Engineer: Which surface of the target does the binder cover?

Analyst: A largely helical face of receptor-like protein kinase 2, together with neighboring loops. The binder is a nanobody that lies against it with both CDR and framework residues. Every structure and outcome here is a computed prediction, and none is a laboratory measurement.

Engineer: The target sequence is: MAAGNVYSFGVILLELLTGKPAVTDGMELVKWVLSNPTNQDYILDFNVSRTSEAIRNHMLAILNIALVCVSTSPEARPTMKSVLEMLLNTR

The starting nanobody, numbered sequentially along its chain, is: QVQLQESGGGLVQPGGSLRLSCAASGSISSRYRAGWYRQAPGKQREPVAISSGYGITTYAEPVKGRFTISRDNAQNKVYLQMNSLKPEDTAVYYCWLLNTRSGEQSWGQGTQVTVSS

Folding the sequences together gives this model.
């Protein structure tokens, strides 16, 4: 499977998680997400994440998936099958 | 650059358990996402379990409820507890770290897990 398709999907996941639009193929969004290394829940869309702790934790579990999808190393990016399998696990 | 070394692999019967351990050569911290990937014969390496620096975990569907990732940042260790093992879990398992600040990744050498009757 093409590694670029997984990267683009990861950017879409980041848009959904942060509530921020992706620009320039998502490079600015990816950089912004990575610059928050100690408190990843600050990047989450506050209007959604504050709804409940369960929703916030679910969003953080999806963030794990998004970050492997946008890995700078293509061989570390999962296949789309693996991405979908992981997403099913987070519900 | 952090060096990773896996241990705990081996041959086990279906239904059995194994605990993989991954020792990191340097300090790991909450800025590292940790994970386990596996590569079965003829397949692409794929993530199995991921843990954020604050303990949020994500698992691949085939291992749901059977595998548990954990980490001990004080001892620079990452673990994968594997229960109810099936023949389809046979693979080389790789420890993985992502430095979330730099985007740098580190991989172990891999440890073979074989599930066979």
């Amino acid at each position: 499977m093409a590694a670029g398709n997984v990267y683009s999907f990861g950017v879409i996941l980041l848009e959904l998680l942060t509530g921020k639009p992706a620009v320039t193929d998502g490079m600015e969004l990816v950089k912004w997400v990575l610059s928050n290394p100690t408190n990843q829940d600050y990047i989450l869309d506050f209007n959604v994440s504050r709804t409940s702790e369960a929703i916030r934790n679910h969003m953080l579990a999806i963030l794990n998936i998004a970050l492997v999808c946008v890995s700078t190393s293509p061989e570390a990016r999962p296949t789309m099958k693996s991405v979908l399998e992981m997403l099913l696990n987070t519900r | 650059q952090v060096q990773l070394q896996e241990s705990g692999g081996g041959l086990v019967q279906p239904g059995g358990s194994l605990r993989l351990s991954c020792a990191a050569s340097g300090s790991i911290s909450s800025r590292y996402r940790a994970g386990w990937y596996r590569q079965a014969p003829g397949k692409q390496r794929e993530p199995v379990a991921i843990s954020s620096g604050y303990g949020i975990t994500t698992y691949a569907e085939p291992v749901k409820g059977r595998f548990t990732i954990s980490r001990d940042n004080a001892q620079n260790k990452v673990y994968l507890q594997m229960n109810s093992l099936k023949p389809e879990d046979t693979a080389v398992y790789y420890c993985w770290l992502l430095n979330t600040r730099s985007g740098e990744q580190s991989w172990g050498q891999g440890t073979q897990v074989t599930v066979s009757s």

The first candidate is Arg33→Leu in CDR1. The arginine hydrogen-bonds to the target's Gln40 and Asn64 and rests against Leu67. What's the likely effect?

Analyst: Likely no real change, so the starting design remains the running best. Leucine gives up the hydrogen bonds but still touches Leu67. Nonpolar contact with that residue may make up for the lost polar interactions.

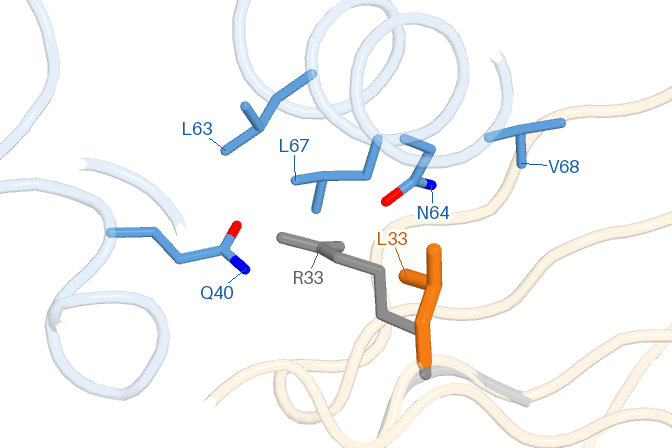
Arg33→Leu near the target's Gln40, Asn64 and Leu67, with the old side chain gray, the new one orange and target residues blue. These views use one predicted model apiece and draw its polar contacts as dashes; the discussion ignores those that don't recur across predictions.

Engineer: Ser52 in CDR2 only grazes the target's Asn64. If I introduce Ser52→His, does binding go down?

Analyst: Yes, predicted binding drops sharply, and no reliable bound arrangement emerges. An imidazole ring is much larger than a serine side chain, so it probably crowds the helix carrying Asn64.

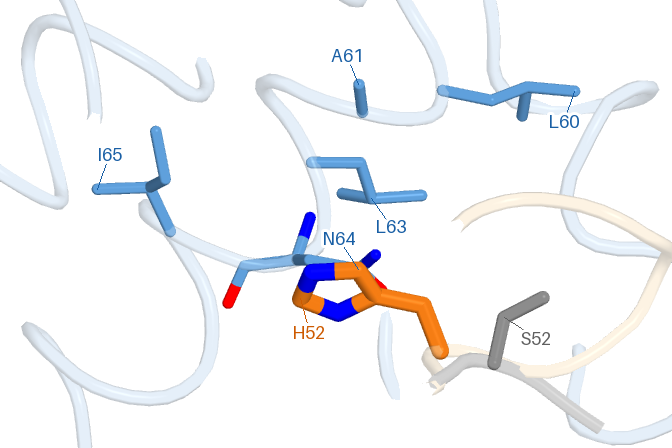
Ser52→His, overlaid on the earlier pose, near the target's Leu60, Ala61 and Asn64.

Engineer: Ile56, also in CDR2, lies against the target's Leu60 and Ala61, and its backbone hydrogen-bonds to Asn64. Tell me plainly whether Ile56→Leu helps or harms.

Analyst: It harms predicted binding badly, leaving the nanobody's placement uncertain. Leucine is just as large and nonpolar, but it branches farther from the backbone. That suggests the spot depends on isoleucine's particular shape.

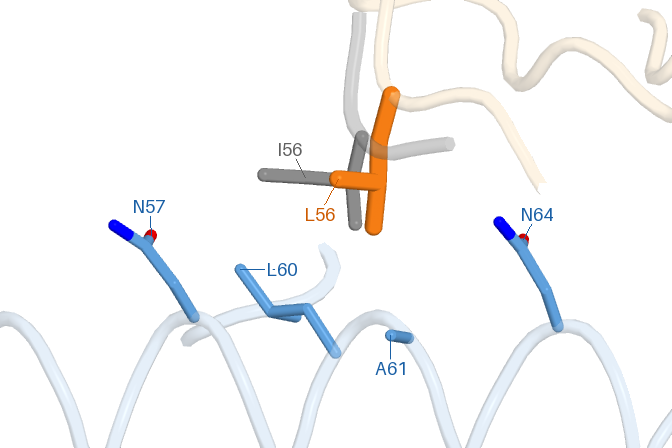
Ile56→Leu beside the target's Asn57, Leu60, Ala61 and Asn64.

Engineer: Is Ile56→Gly, at that same contact with Leu60 and Ala61, expected to increase affinity?

Analyst: No, a large decrease is expected, again without a dependable complex. Glycine has no side chain to cover those residues, and its flexibility may loosen the backbone that bonds to Asn64. Isoleucine stays.

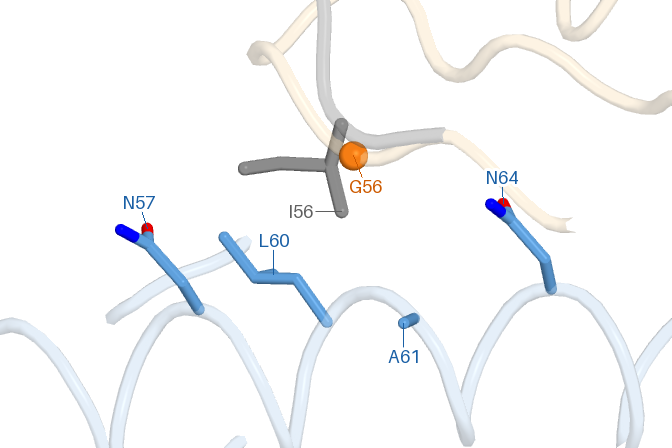
Ile56→Gly with the target's Leu60, Ala61 and Asn64.

Engineer: Thr58 in CDR2 hydrogen-bonds to the target's Asn64 and the backbone of Ala61, while nestling against Asn64, Ile65 and Met86. Will the target be bound less tightly after Thr58→Trp?

Analyst: Yes, far less tightly in the prediction, which finds no convincing fit. Threonine offers a hydroxyl and a methyl group to a site that is partly polar and partly greasy. Tryptophan removes the hydroxyl and is probably too bulky.

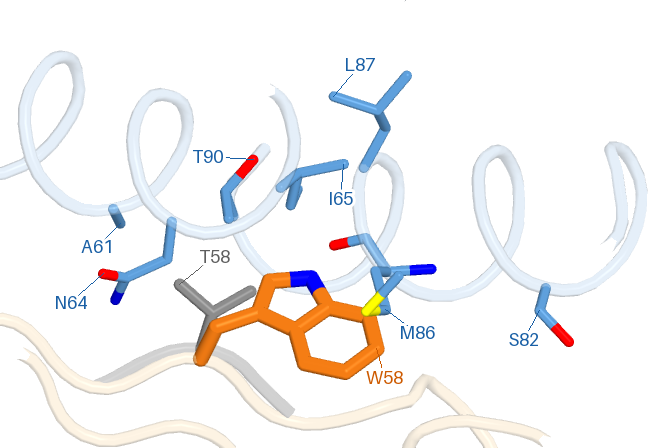
Thr58→Trp, overlaid on the earlier pose, among the target's Ala61, Asn64, Ile65 and Met86.

Engineer: What's the likely effect of Ser30→Glu/Thr58→Ile? Ser30 in CDR1 just brushes the target's Pro37, and Thr58 has the contacts we just covered.

Analyst: Likely a heavy loss in binding, with no trustworthy placement. Isoleucine branches like threonine but cannot make its side-chain hydrogen bonds, which is a plausible cause. The new glutamate could also contribute, and this candidate cannot separate them.

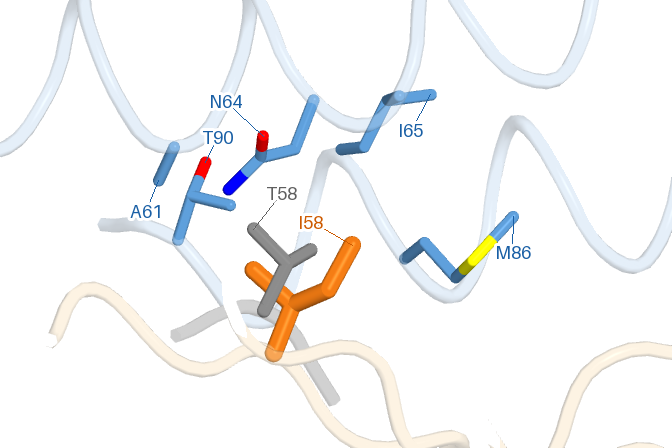
Thr58→Ile near the target's Ala61, Asn64, Ile65 and Met86.

Engineer: The backbone of Tyr59 in CDR2 hydrogen-bonds to the target's Asn89, and Leu98 in CDR3 makes glancing contact with Leu67. With Tyr59→Pro/Leu98→Glu, does binding go down?

Analyst: Yes, it is predicted to fall steeply, and the binding mode becomes unclear. Proline lacks a backbone NH and may distort the strand facing Asn89, while glutamate brings a charge near a nonpolar residue. Either or both could be responsible.

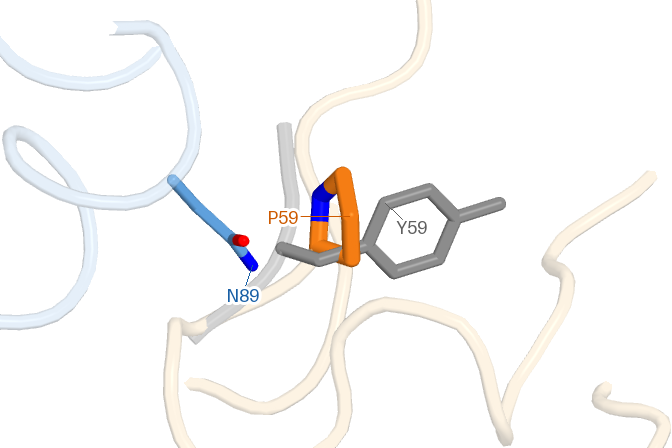
Tyr59→Pro, overlaid on the earlier pose, opposite the target's Asn89.

Engineer: Arg101 in CDR3 only skims the target's Leu34 and Pro37. Does Arg101→Pro help or harm?

Analyst: It helps predicted binding, and this candidate becomes the running best. The new proline settles against the target's Pro37. A compact nonpolar ring probably suits that surface better than a long charged chain, and it may also steady CDR3.

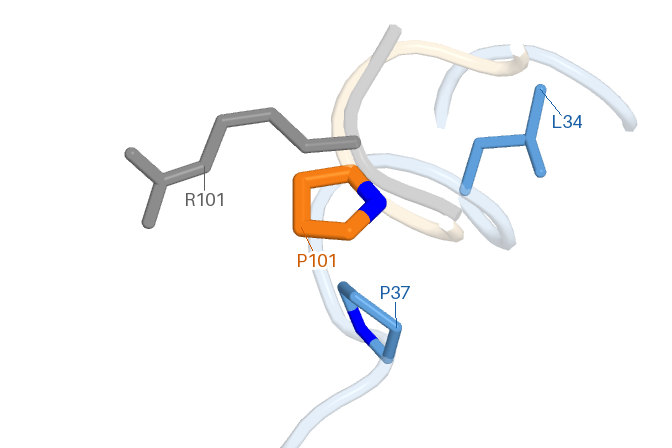
Arg101→Pro beside the target's Leu34 and Pro37.

Engineer: On that background, take Ile50→Thr/Thr58→Asn. Ile50 in CDR2 presses on the target's Asn64 and Val68, and Thr58 still bonds to Ala61 and Asn64 while touching Ile65 and Met86. Is affinity expected to increase?

Analyst: No, a large decrease is expected, with no credible docking. Threonine offers Val68 less nonpolar surface, and asparagine, though polar, lacks the geometry and methyl group of Thr58. Both explanations are plausible, but neither mutation is isolated.

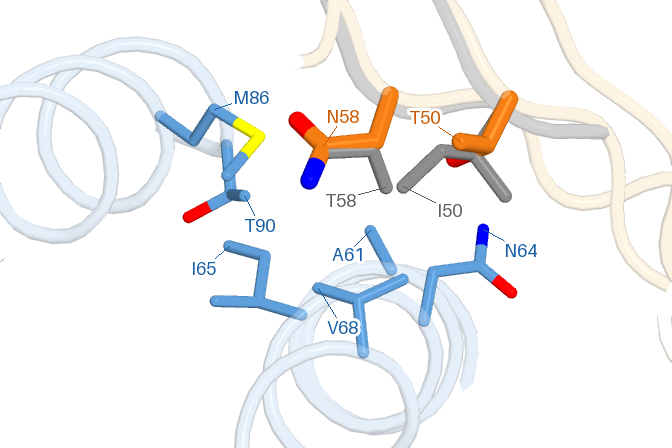
Ile50→Thr/Thr58→Asn, overlaid on the earlier pose, near the target's Ala61, Asn64, Val68 and Met86.

Engineer: In the running best, Arg33 hydrogen-bonds to the target's Asn64 and leans on Leu63 and Leu67. Will the target be bound less tightly after Arg33→Lys?

Analyst: Yes, much less tightly as modelled, and no clear pose remains. Keeping the positive charge is evidently not enough. Lysine may reproduce neither arginine's hydrogen bonding nor leucine's nonpolar fit, although leucine was tested before Pro101 arrived and the contacts leave the contrast largely unexplained.

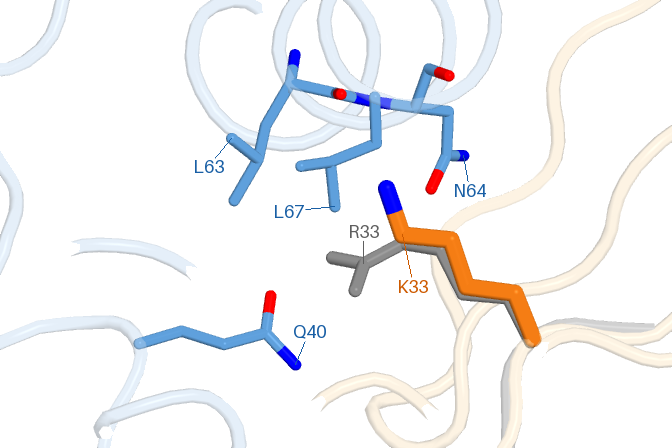
Arg33→Lys, overlaid on the earlier pose, near the target's Leu63, Asn64 and Leu67.

Engineer: In CDR3, Thr100 sits against the target's Leu34 and Pro37, and Gln105 hydrogen-bonds to Ser71. What's the likely effect of Thr100→Ser/Gln105→Glu?

Analyst: Likely a gain in binding, and the pair joins Pro101 in the running best. Ser100 still touches Leu34 and Pro37, and Glu105 still bonds to Ser71, so the contacts don't explain the gain. A carboxylate may accept that hydrogen bond more strongly, or serine may fit more easily, but neither mutation can take the credit alone.

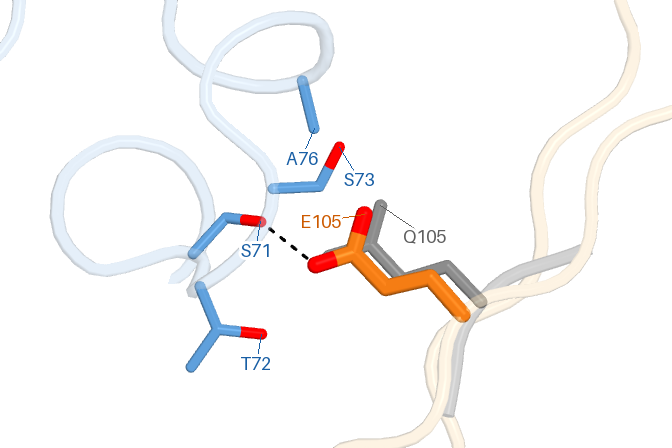
Gln105→Glu near the target's Ser71, Thr72, Ser73 and Ala76.

Engineer: Tyr54 in CDR2 hydrogen-bonds to the backbone of the target's Thr38 and lies against Thr38 and Gln40. If I introduce Tyr54→Thr, does binding go down?

Analyst: No, predicted binding holds about steady, and the running best keeps its tyrosine. Threonine makes no lasting contact, but the binder's Thr58 now rests on Asn64 and its Pro101 on Ser35. Those adjustments may compensate, or the tyrosine may simply contribute little.

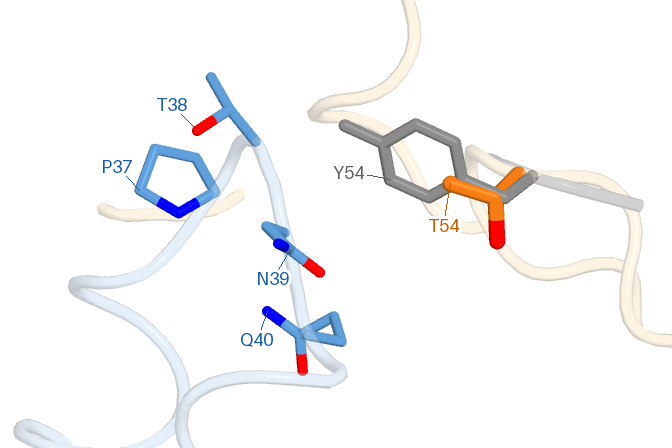
Tyr54→Thr beside the target's Pro37, Thr38 and Gln40.

Engineer: Ile50 still meets the target's Asn64 and Val68. Tell me plainly whether Ile50→Leu helps or harms.

Analyst: It helps, according to the prediction, and Leu50 enters the running best. Leucine touches the same residues. Elsewhere, the binder's Ser100 gains a hydrogen bond to the backbone of Leu34, while Ile56 loses contact with Asn57. The different branching may let the nanobody seat a little differently. The same swap is costly at position 56, so how conservative a mutation is depends on its surroundings.

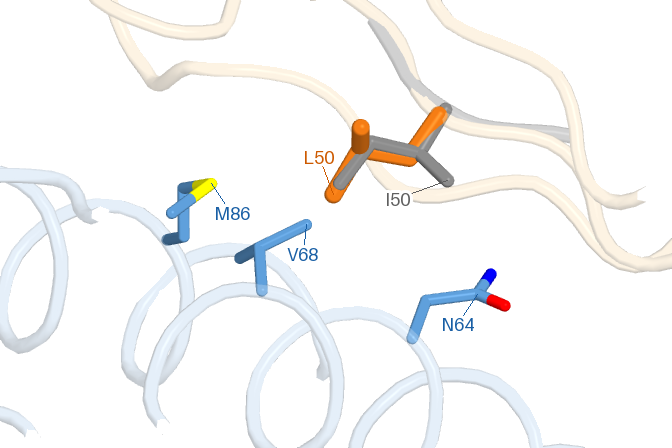
Ile50→Leu against the target's Asn64, Val68 and Met86.

Engineer: Leu98 in CDR3 now has only a faint contact with the target's Leu34. Is Leu98→Phe expected to increase affinity?

Analyst: No, a large decrease is expected. Phenylalanine finds no stable partner on the target. The binder's Arg31 also loses Pro37, its Tyr54 loses Gln40, and its Gln44 loses a hydrogen bond to the backbone of Arg77. Such scattered losses suggest that the larger ring shifts CDR3 or the whole nanobody.

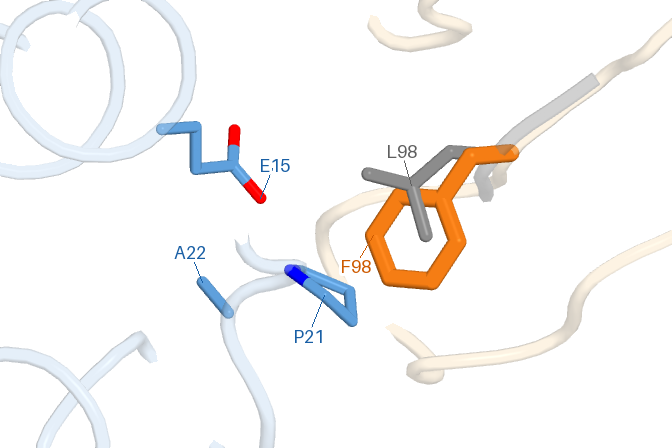
Leu98→Phe, with the earlier binder overlaid on the new pose, near the target's Glu15, Pro21 and Ala22.

Engineer: Leu50 covers the target's Asn64 and Val68. Will the target be bound less tightly after Leu50→Gly?

Analyst: Yes, far less tightly by prediction, with no well-defined complex. Removing the side chain probably leaves a hollow over Val68. That fits the other candidates at this position, where isoleucine and leucine are accommodated and the pair containing threonine fares poorly.

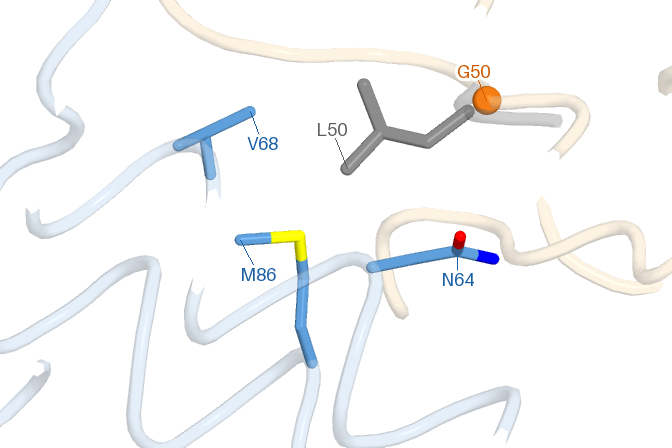
Leu50→Gly, overlaid on the earlier pose, near the target's Asn64, Val68 and Met86.

Engineer: Ser100 hydrogen-bonds to the backbone of the target's Leu34 and touches Pro37. What's the likely effect of Ser100→Val?

Analyst: Likely a loss in binding. Valine lies against Leu34 but gives up the hydrogen bond and the Pro37 contact. The backbones of the binder's Tyr59 and Ala60 also lose their bonds to Asn89. Serine and threonine both carry a hydroxyl, and its absence may let the interface slip.

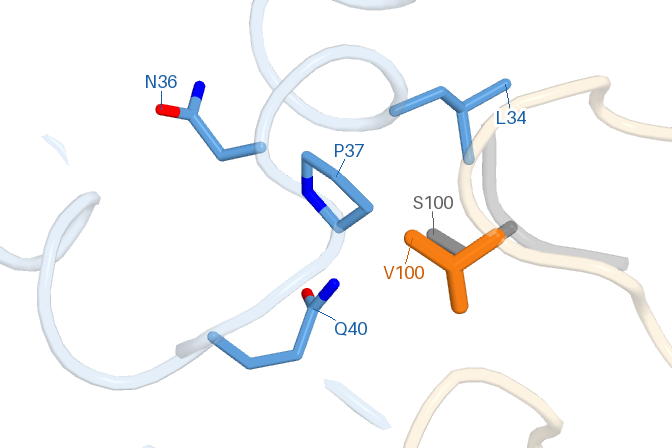
Ser100→Val near the target's Leu34, Asn36 and Pro37.

Engineer: Which design comes out best overall?

Analyst: The one carrying Ile50→Leu/Thr100→Ser/Arg101→Pro/Gln105→Glu. It is predicted to bind far better than the starting design, with a confidently modelled interface.

Its sequence is: QVQLQESGGGLVQPGGSLRLSCAASGSISSRYRAGWYRQAPGKQREPVALSSGYGITTYAEPVKGRFTISRDNAQNKVYLQMNSLKPEDTAVYYCWLLNSPSGEESWGQGTQVTVSS

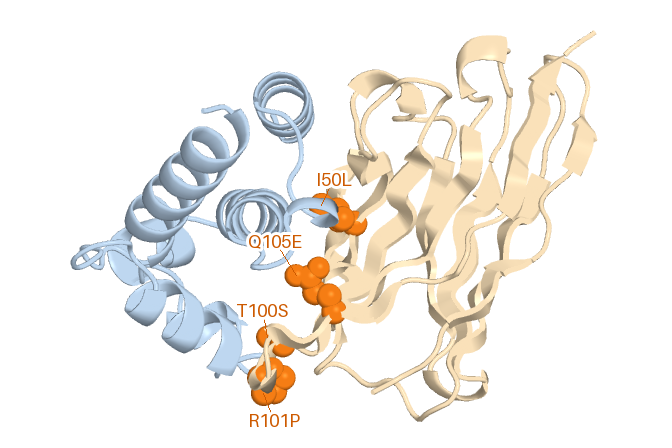
The final complex, with the target pale blue, the binder pale orange and side chains that differ from the start as orange spheres.

Engineer: So what does this target want from a binder?

Analyst: The predictions favor a close CDR2 fit along the helix around the target's Asn64. That means leucine at binder position 50 over Val68, isoleucine at 56 against Leu60 and Ala61, a small residue at 52, and threonine at 58, although only tryptophan is tested there alone.

In CDR3, they favor a small hydroxyl side chain at 100 and proline at 101, facing the target's Leu34 and Pro37, with Glu105 bonding to Ser71. The binder's Trp96 covers Val68, and framework residues Tyr37, Glu46, Pro47 and Trp107 meet the target from Glu75 to Met86, though none of these is varied. Position 54 tolerates threonine, and position 33 accepts arginine or leucine.

They disfavor bulky rings at 52, 58 and 98, glycine at 50 or 56, leucine at 56, lysine at 33 and valine at 100. Proline at 59, where the backbone bonds to the target's Asn89, is also suspect, though it appears only alongside another mutation.